# Point mutations in a minibinder against a bacterial C_GCAxxG_C_C family protein

The target was a bacterial C_GCAxxG_C_C family protein.

Target sequence: MSMERTDEAVALHVAGSACSQAVFTVFAEELGLEPSVAHRISGGFGGGIGRMGLTCGAVTGGIMALSLALGAADSADQDSKLELYQIVAEYIERLKAFKGSIECRVLLEGADLWTTEGRDTVKARQLSEKVCNPMIREAVEEAERILSEKGIFKG

Starting binder sequence: GQEEYDRLARAFFRLQLRRMTKAEREAFLRRLGIEPAEGGSKEEAIALNAEKLMPFRRRWLAEHGYDPAEQEGFKAFVRFFYRVARQ

The predicted pose of the binder on its target:
């Protein structure tokens, strides 16, 4: 287990990065992608995809890391594409089991991130610290474990 | 808690310093009045210099009225860090 990578991801999130940016960016350099590019690409996935409360950014950030490392480079490689789907499905099931959901709205107790009231609720109830940061750590840990098992990282 | 935010700050410093060239790290630290530490390797130098930033951060938080156990101080120092790094 890499405490340093999970700490870096949580630090980025507390510093202002979206959950997706925090998780994906800490894998980027080792996977051959410039961290600033990774941060830009993952940005729209914040707040459950553009603050819409959909799939948790920590989950999608990890999926991006898995995809970059293991995904098919072109349409001819159907084997890598299908294998990645199986890996992502397993990854999602483990993250679901961790907190009972991977939906940002559900995880944030129904808060609407597009409203000031919703964002104030998240802050007042410390949901970033109690929910988002643990999800980020778990997403990083699970992605790192999978990549280590595939010989990409020493986990 | 303060211990948690100290750990996160240390991780943030190592991450940011790792992304700089040696010259950039040294210039950044000197702008803060910190003499850069040298190590036997890049990673050792980064770790030593991240440690030198910890007391600077603590003083900065106190001077600006931030509680080191609170998230707002962490965010505020990050904004300051970026402003200095980009100059």
């Amino acid at each position: 287990m890499s405490m340093e990578r999970t700490d870096e991801a949580v630090a980025l999130h507390v510093a202002g990065s979206a959950c997706s940016q925090a998780v994906f960016t800490v894998f980027a350099e080792e996977l051959g992608l410039e961290p600033s590019v990774a941060h830009r690409i993952s940005g729209g996935f914040g707040g459950g995809i553009g603050r819409m409360g959909l799939t948790c950014g920590a989950v999608t950030g990890g999926i991006m890391a898995l995809s970059l490392a293991l995904g098919a480079a072109d349409s001819a490689d159907q084997d890598s594409k299908l294998e990645l789907y199986q890996i992502v499905a397993e990854y999602i099931e483990r993250l679901k089991a961790f907190k009972g959901s991977i939906e940002c709205r559900v995880l944030l107790e129904g808060a609407d991130l597009w409203t000031t009231e919703g964002r104030d609720t998240v802050k007042a109830r410390q949901l970033s610290e109690k929910v988002c940061n643990p999800m980020i750590r778990e997403a990083v840990e699970e992605a790192e474990r999978i990549l280590s098992e595939k010989g990409i990282f020493k986990g | 808690g303060q211990e948690e935010y100290d750990r996160l700050a240390r991780a943030f410093f190592r991450l940011q310093l790792r992304r700089m060239t040696k010259a950039e790290r040294e210039a950044f630290l000197r702008r803060l009045g910190i003499e850069p530490a040298e190590g036997g390797s890049k990673e050792e130098a980064i770790a030593l210099n991240a440690e030198k930033l910890m007391p600077f951060r603590r003083r900065w938080l106190a001077e600006h009225g931030y509680d080191p156990a609170e998230q707002e101080g962490f965010k505020a120092f990050v904004r300051f860090f970026y402003r200095v790094a980009r100059q």

All structures and changes in binding described here came from computation, and none was measured experimentally.

Trial 1. The starting binder, which served as the first parent, received tryptophan in place of Arg19, a helix 1 residue that rested against target Pro35. Predicted affinity was higher, and the variant became the parent. Trp19 kept the contact with Pro35 and also reached target Leu12 and Thr25. The broad indole ring probably covered this largely nonpolar patch better than a flexible, charged arginine could.

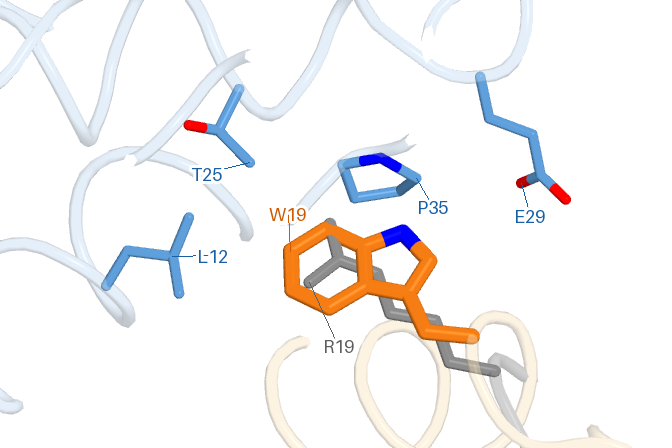
Tryptophan (orange) in place of binder Arg19 (gray), with target Leu12, Thr25, Glu29 and Pro35 in blue. Throughout, dashed lines are the polar contacts of just the one model drawn; a bond that most other predictions lack is treated as absent in the text.

Trial 2. Tyrosine was put in place of Phe12, which lay in helix 1 and only grazed target Ala11 and Ala15. Predicted binding was essentially unchanged, so the parent was kept. Tyr12 made similarly faint contact with these alanines and with target Leu12. The aromatic ring was preserved, and the added hydroxyl apparently brought neither a useful interaction nor a clash.

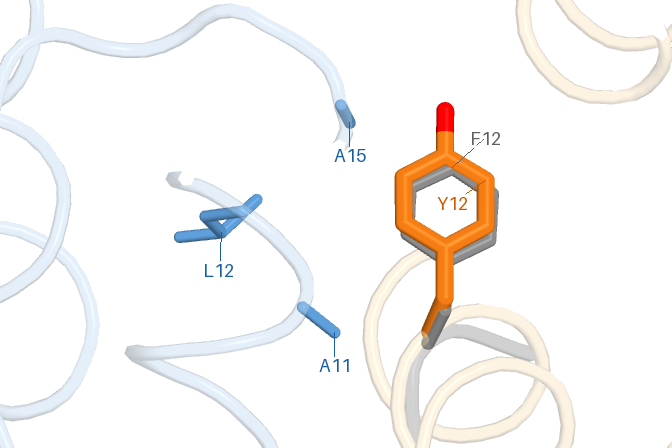
Tyrosine in place of binder Phe12, with target Ala11, Leu12 and Ala15.

Trial 3. Aspartate was introduced in place of Leu8, a helix 1 residue that lay against target Asp7 and Val10. The modelled interface deteriorated, and the mutation was dropped. Asp8 touched target Ala11 instead, and binder Arg7 lost its salt bridge to Asp7. Binder Arg18 and Gln71 also parted from target Glu29 and Val14, respectively, although binder Tyr5 gained contact with Val14 and binder Phe12 with target Leu12 and Ala15. A carboxylate was probably ill suited to a site flanked by a nonpolar valine and another acid.

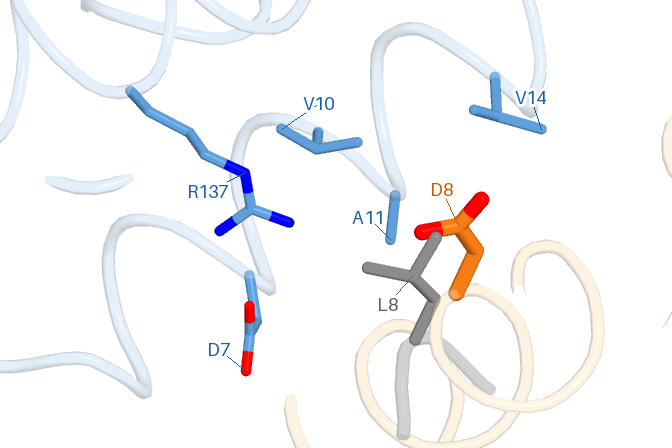
Aspartate in place of binder Leu8, with target Asp7, Val10, Ala11, Val14 and Arg137.

Trial 4. Lysine was tested in place of Gln71, a helix 4 residue that contacted target Val14 and formed a hydrogen bond with target Glu129. The mutation was computed to be favorable and joined Trp19 in the parent. Lys71 stayed against Val14 and formed a salt bridge with Glu129. The charge pair may have contributed, but this comparison alone did not establish it as the source of the gain.

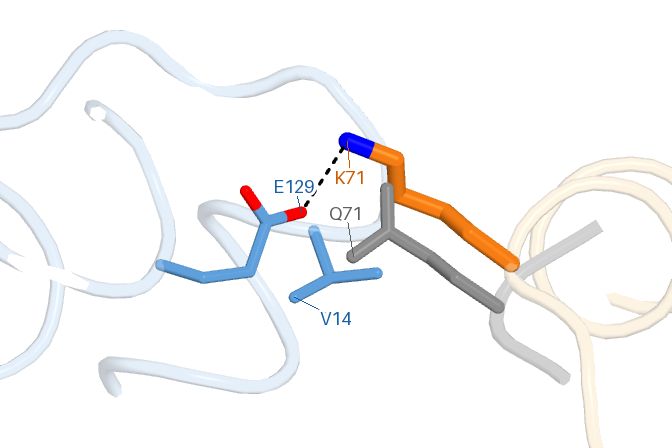
Lysine in place of binder Gln71, with target Val14 and Glu129.

Trial 5. Glutamate in place of Lys71 reversed the charge of the side chain that touched target Val14 and paired with target Glu129. Predicted affinity stayed about the same, and lysine was retained. Glu71 maintained the Val14 contact without the salt bridge, which suggested that the charge pair mattered little. The contacts did not explain why lysine outperformed glutamine while glutamate roughly matched lysine.

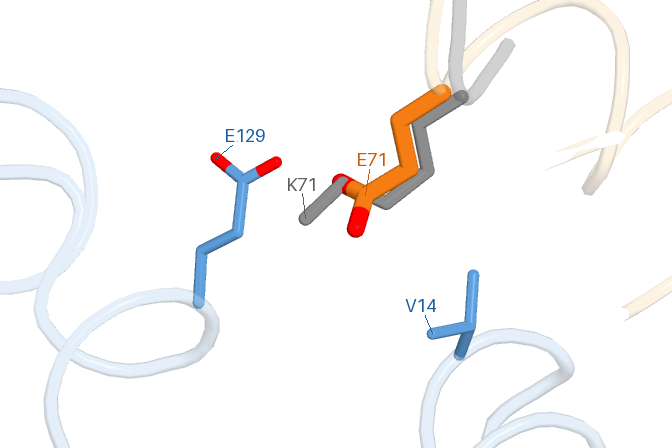
Glutamate in place of binder Lys71, with target Val14 and Glu129.

Trial 6. Helix 1 received tyrosine in place of Arg14, which had only marginal contact with target Glu4. The mutation was computed to be neutral and was not carried forward. Tyr14 brushed target Glu8, binder Phe12 settled against target Ala15, and binder Arg18 lost its salt bridges to Glu4 and Glu8. Either these changes offset one another or the salt bridges contributed little.

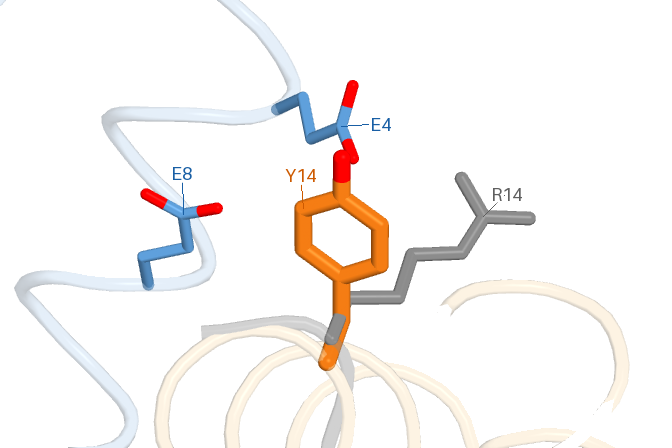
Tyrosine in place of binder Arg14, with target Glu4 and Glu8.

Trial 7. Asparagine was put in place of binder Ala11, which sat in helix 1 against target Asp7 and Glu8. Predicted binding was sharply reduced, and the parent was kept. Asn11 touched the same residues, so no lost contact accounted for the result. Plausibly, the helices approached too closely here to accommodate a larger, polar amide, and asparagine's low helix propensity may have added to the cost.

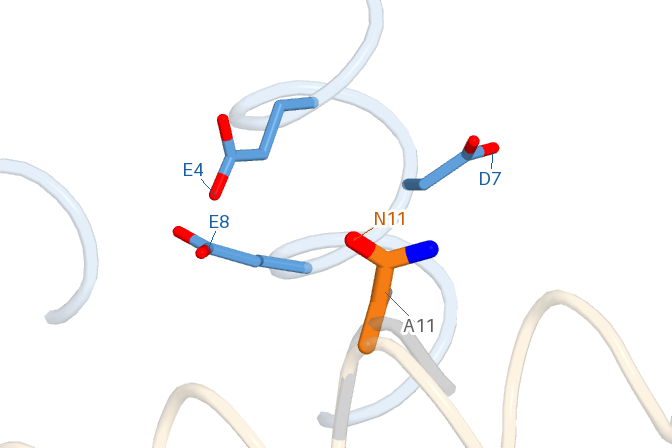
Asparagine in place of binder Ala11, with target Glu4, Asp7 and Glu8.

Trial 8. Phenylalanine was tried in place of Trp19, which in the current parent lay against target Thr25 and Pro35. There was no appreciable change in predicted affinity, and tryptophan stayed. Phe19 preserved these contacts, while a salt bridge appeared between binder Lys42 and target Glu29. The smaller aromatic ring seemed sufficient for this patch, although the new salt bridge may have provided some compensation.

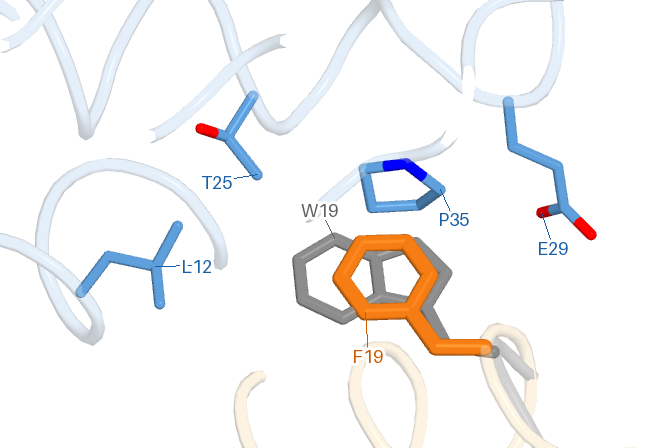
Phenylalanine in place of binder Trp19, with target Leu12, Thr25, Glu29 and Pro35.

Trial 9. Histidine was introduced in place of Leu15, a helix 1 residue nestled against target Glu8 and Leu12. Predicted affinity was lower, so leucine was retained. His15 had the same partners, but binder Trp19 lost contact with target Thr25. The flat, polar imidazole probably matched Leu12 less well than an aliphatic side chain did, and it may have disturbed the tryptophan one helical turn away.

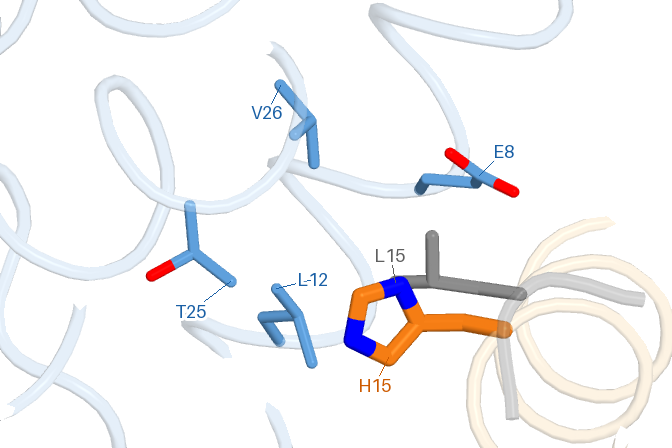
Histidine in place of binder Leu15, with target Glu8, Leu12, Thr25 and Val26.

Trial 10. Lysine was tested in place of binder Ala11, the residue facing target Asp7 and Glu8. The mutation was computed to be unfavorable and was discarded. Lys11 touched Asp7 but not Glu8, and formed a salt bridge with neither. Binder Arg7 no longer packed against Asp7, and binder Phe74 lost contact with target Ala11, although binder Phe12 gained contact with target Ala15. As with asparagine, crowding was the likely cause; lysine's flexibility, charge or greater helix propensity may have made its penalty milder.

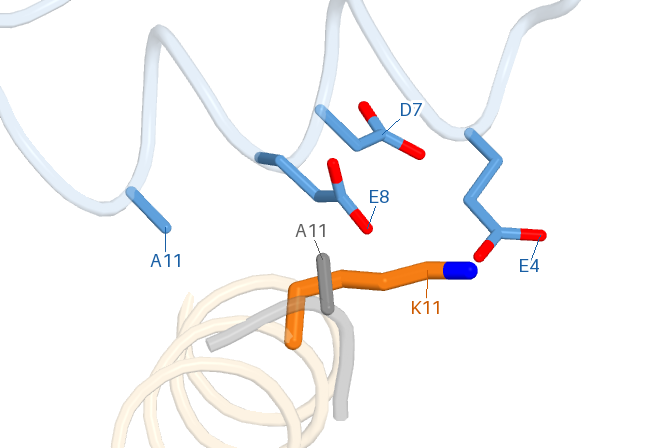
Lysine in place of binder Ala11, with target Glu4, Asp7, Glu8 and Ala11.

Trial 11. Helix 3 received asparagine in place of His64, which had no persistent contact with the target. Predicted binding remained much as before, and the parent was not replaced. Asn64 likewise found no lasting partner on the target, consistent with a position outside the interface.

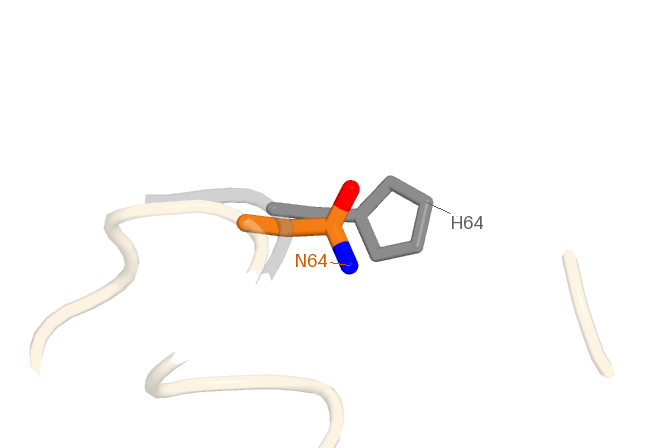
Asparagine in place of binder His64, with no target residue near enough to be shown.

Trial 12. Glutamate was put in place of Tyr5, which lay early in helix 1 and, in this parent, only skimmed target Val14. Predicted binding was reduced, and the mutation was set aside. Glu5 made no sustained contact with the target. Losing so light a contact seemed an incomplete explanation. Tyr5 had formed a hydrogen bond with target Glu129 in the starting design, so repulsion from that nearby acid may also have played a part.

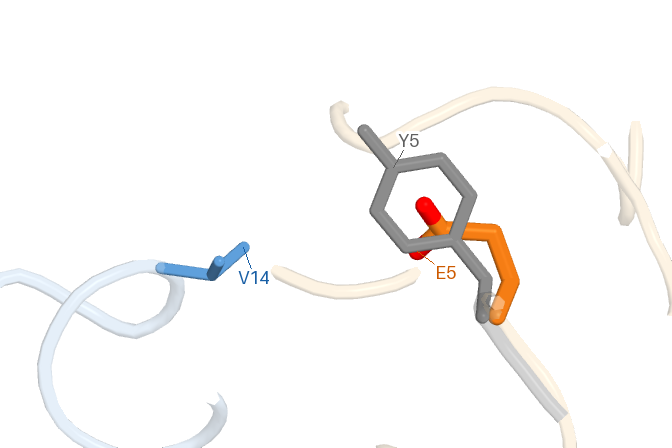
Glutamate in place of binder Tyr5, with target Val14.

Trial 13. Tyrosine was tried in place of Leu15, which contacted target Glu8 and Leu12. The modelled interface deteriorated severely, and the parent was kept. Tyr15 still reached these residues, but binder Trp19 again lost contact with target Thr25. Together with the histidine result, this suggested a confined site that fitted leucine and accepted rigid, polar rings poorly, with the larger ring costing more.

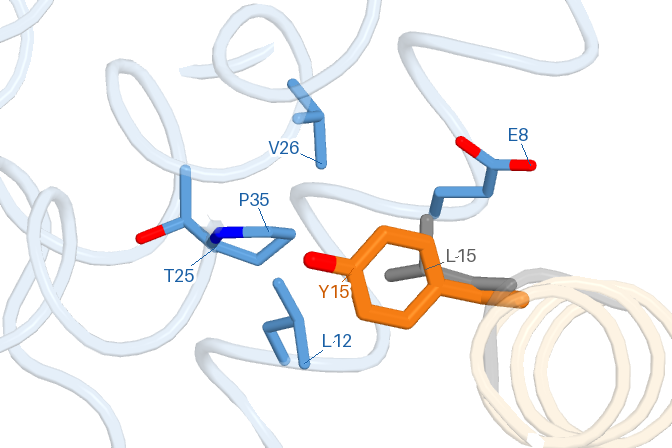
Tyrosine in place of binder Leu15, with target Glu8, Leu12, Thr25, Val26 and Pro35.

Trial 14. Valine was introduced in place of Phe12, whose ring lightly touched target Ala11 and Leu12 in this parent. Predicted affinity was much lower, and phenylalanine was retained. Val12 kept only a faint contact with target Ala11, while binder Lys42 gained a salt bridge to target Glu29. These small shifts did not explain so large a loss. Because tyrosine had been tolerated, a large ring may have supported the binder's own packing behind the interface, a role that the short, branched valine could not fill.

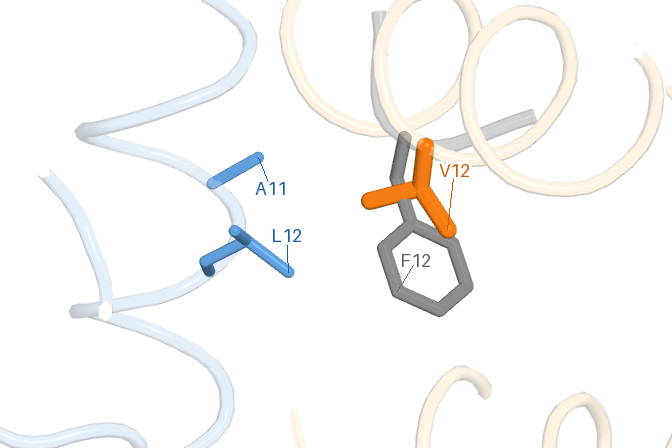
Valine in place of binder Phe12, with target Ala11 and Leu12.

Trial 15. Lysine was tested in place of Arg18, a helix 1 residue that formed salt bridges with target Glu4 and Glu8 and leaned against target Glu29. The exchange was computed to be roughly neutral and was not adopted. Lys18 kept only the salt bridge to Glu8. In agreement with trial 6, the arginine's full set of interactions appeared dispensable.

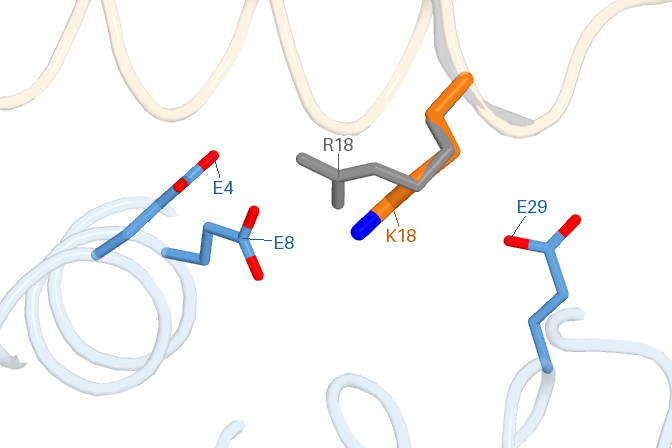
Lysine in place of binder Arg18, with target Glu4, Glu8 and Glu29.

Trial 16. Histidine was put in place of Gln16, a helix 1 residue in glancing contact with target Leu12. The modelled interface improved, and the mutation was carried forward. His16 also touched Leu12 only lightly, so the contacts left the gain unexplained.

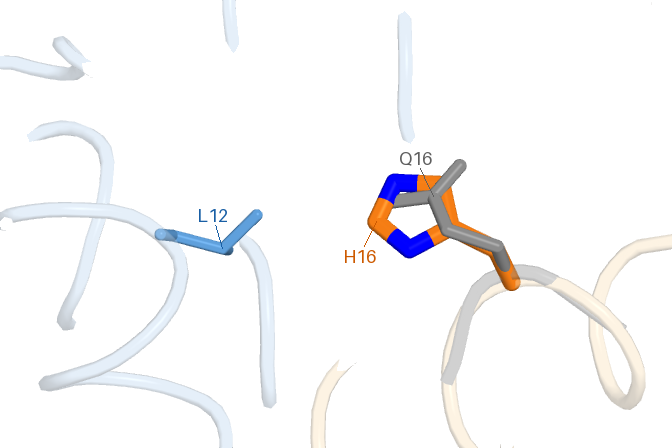
Histidine in place of binder Gln16, with target Leu12.

The best design combined histidine in place of Gln16, tryptophan in place of Arg19 and lysine in place of Gln71. Its predicted binding was greatly improved over that of the starting binder, and its interface was modelled with confidence.

Final binder sequence: GQEEYDRLARAFFRLHLRWMTKAEREAFLRRLGIEPAEGGSKEEAIALNAEKLMPFRRRWLAEHGYDPAEKEGFKAFVRFFYRVARQ

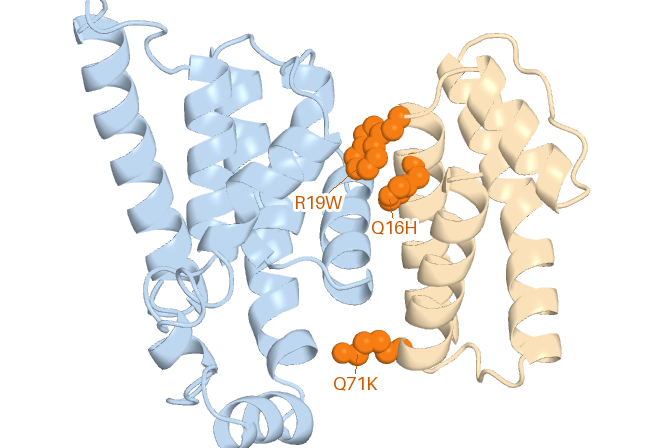
The final complex, with the target in pale blue, the binder in pale orange and the side chains of binder His16, Trp19 and Lys71 as orange spheres.

Overall, the predictions favored a binder that presented closely fitted nonpolar side chains from helices 1 and 4 to the target helix running through Glu4 to Ala15. In helix 1, this meant leucine at position 8 against target Asp7, Val10 and Ala11, a small alanine at position 11 against target Asp7 and Glu8, and leucine at position 15 against target Glu8 and Leu12. Position 19 was best served by tryptophan or phenylalanine over target Thr25 and Pro35. Tyrosine at position 5, an aromatic ring at position 12 and histidine at position 16 were also preferred, despite little direct contact. In helix 4, Phe74 covered target Ala11, Val14 and Ala15, and Val78 met Ala15, although neither binder residue was varied.

Individual salt bridges seemed to count for less in the predictions. Lysine and glutamate served about equally at position 71 beside target Val14, as did arginine and lysine at position 18 beside target Glu8; binder Arg7, which paired with target Asp7, was not mutated. The changes to avoid, by these predictions, were an acid at position 5 or 8, lysine at position 11 and histidine at position 15, and above all asparagine at position 11, valine at position 12 and tyrosine at position 15.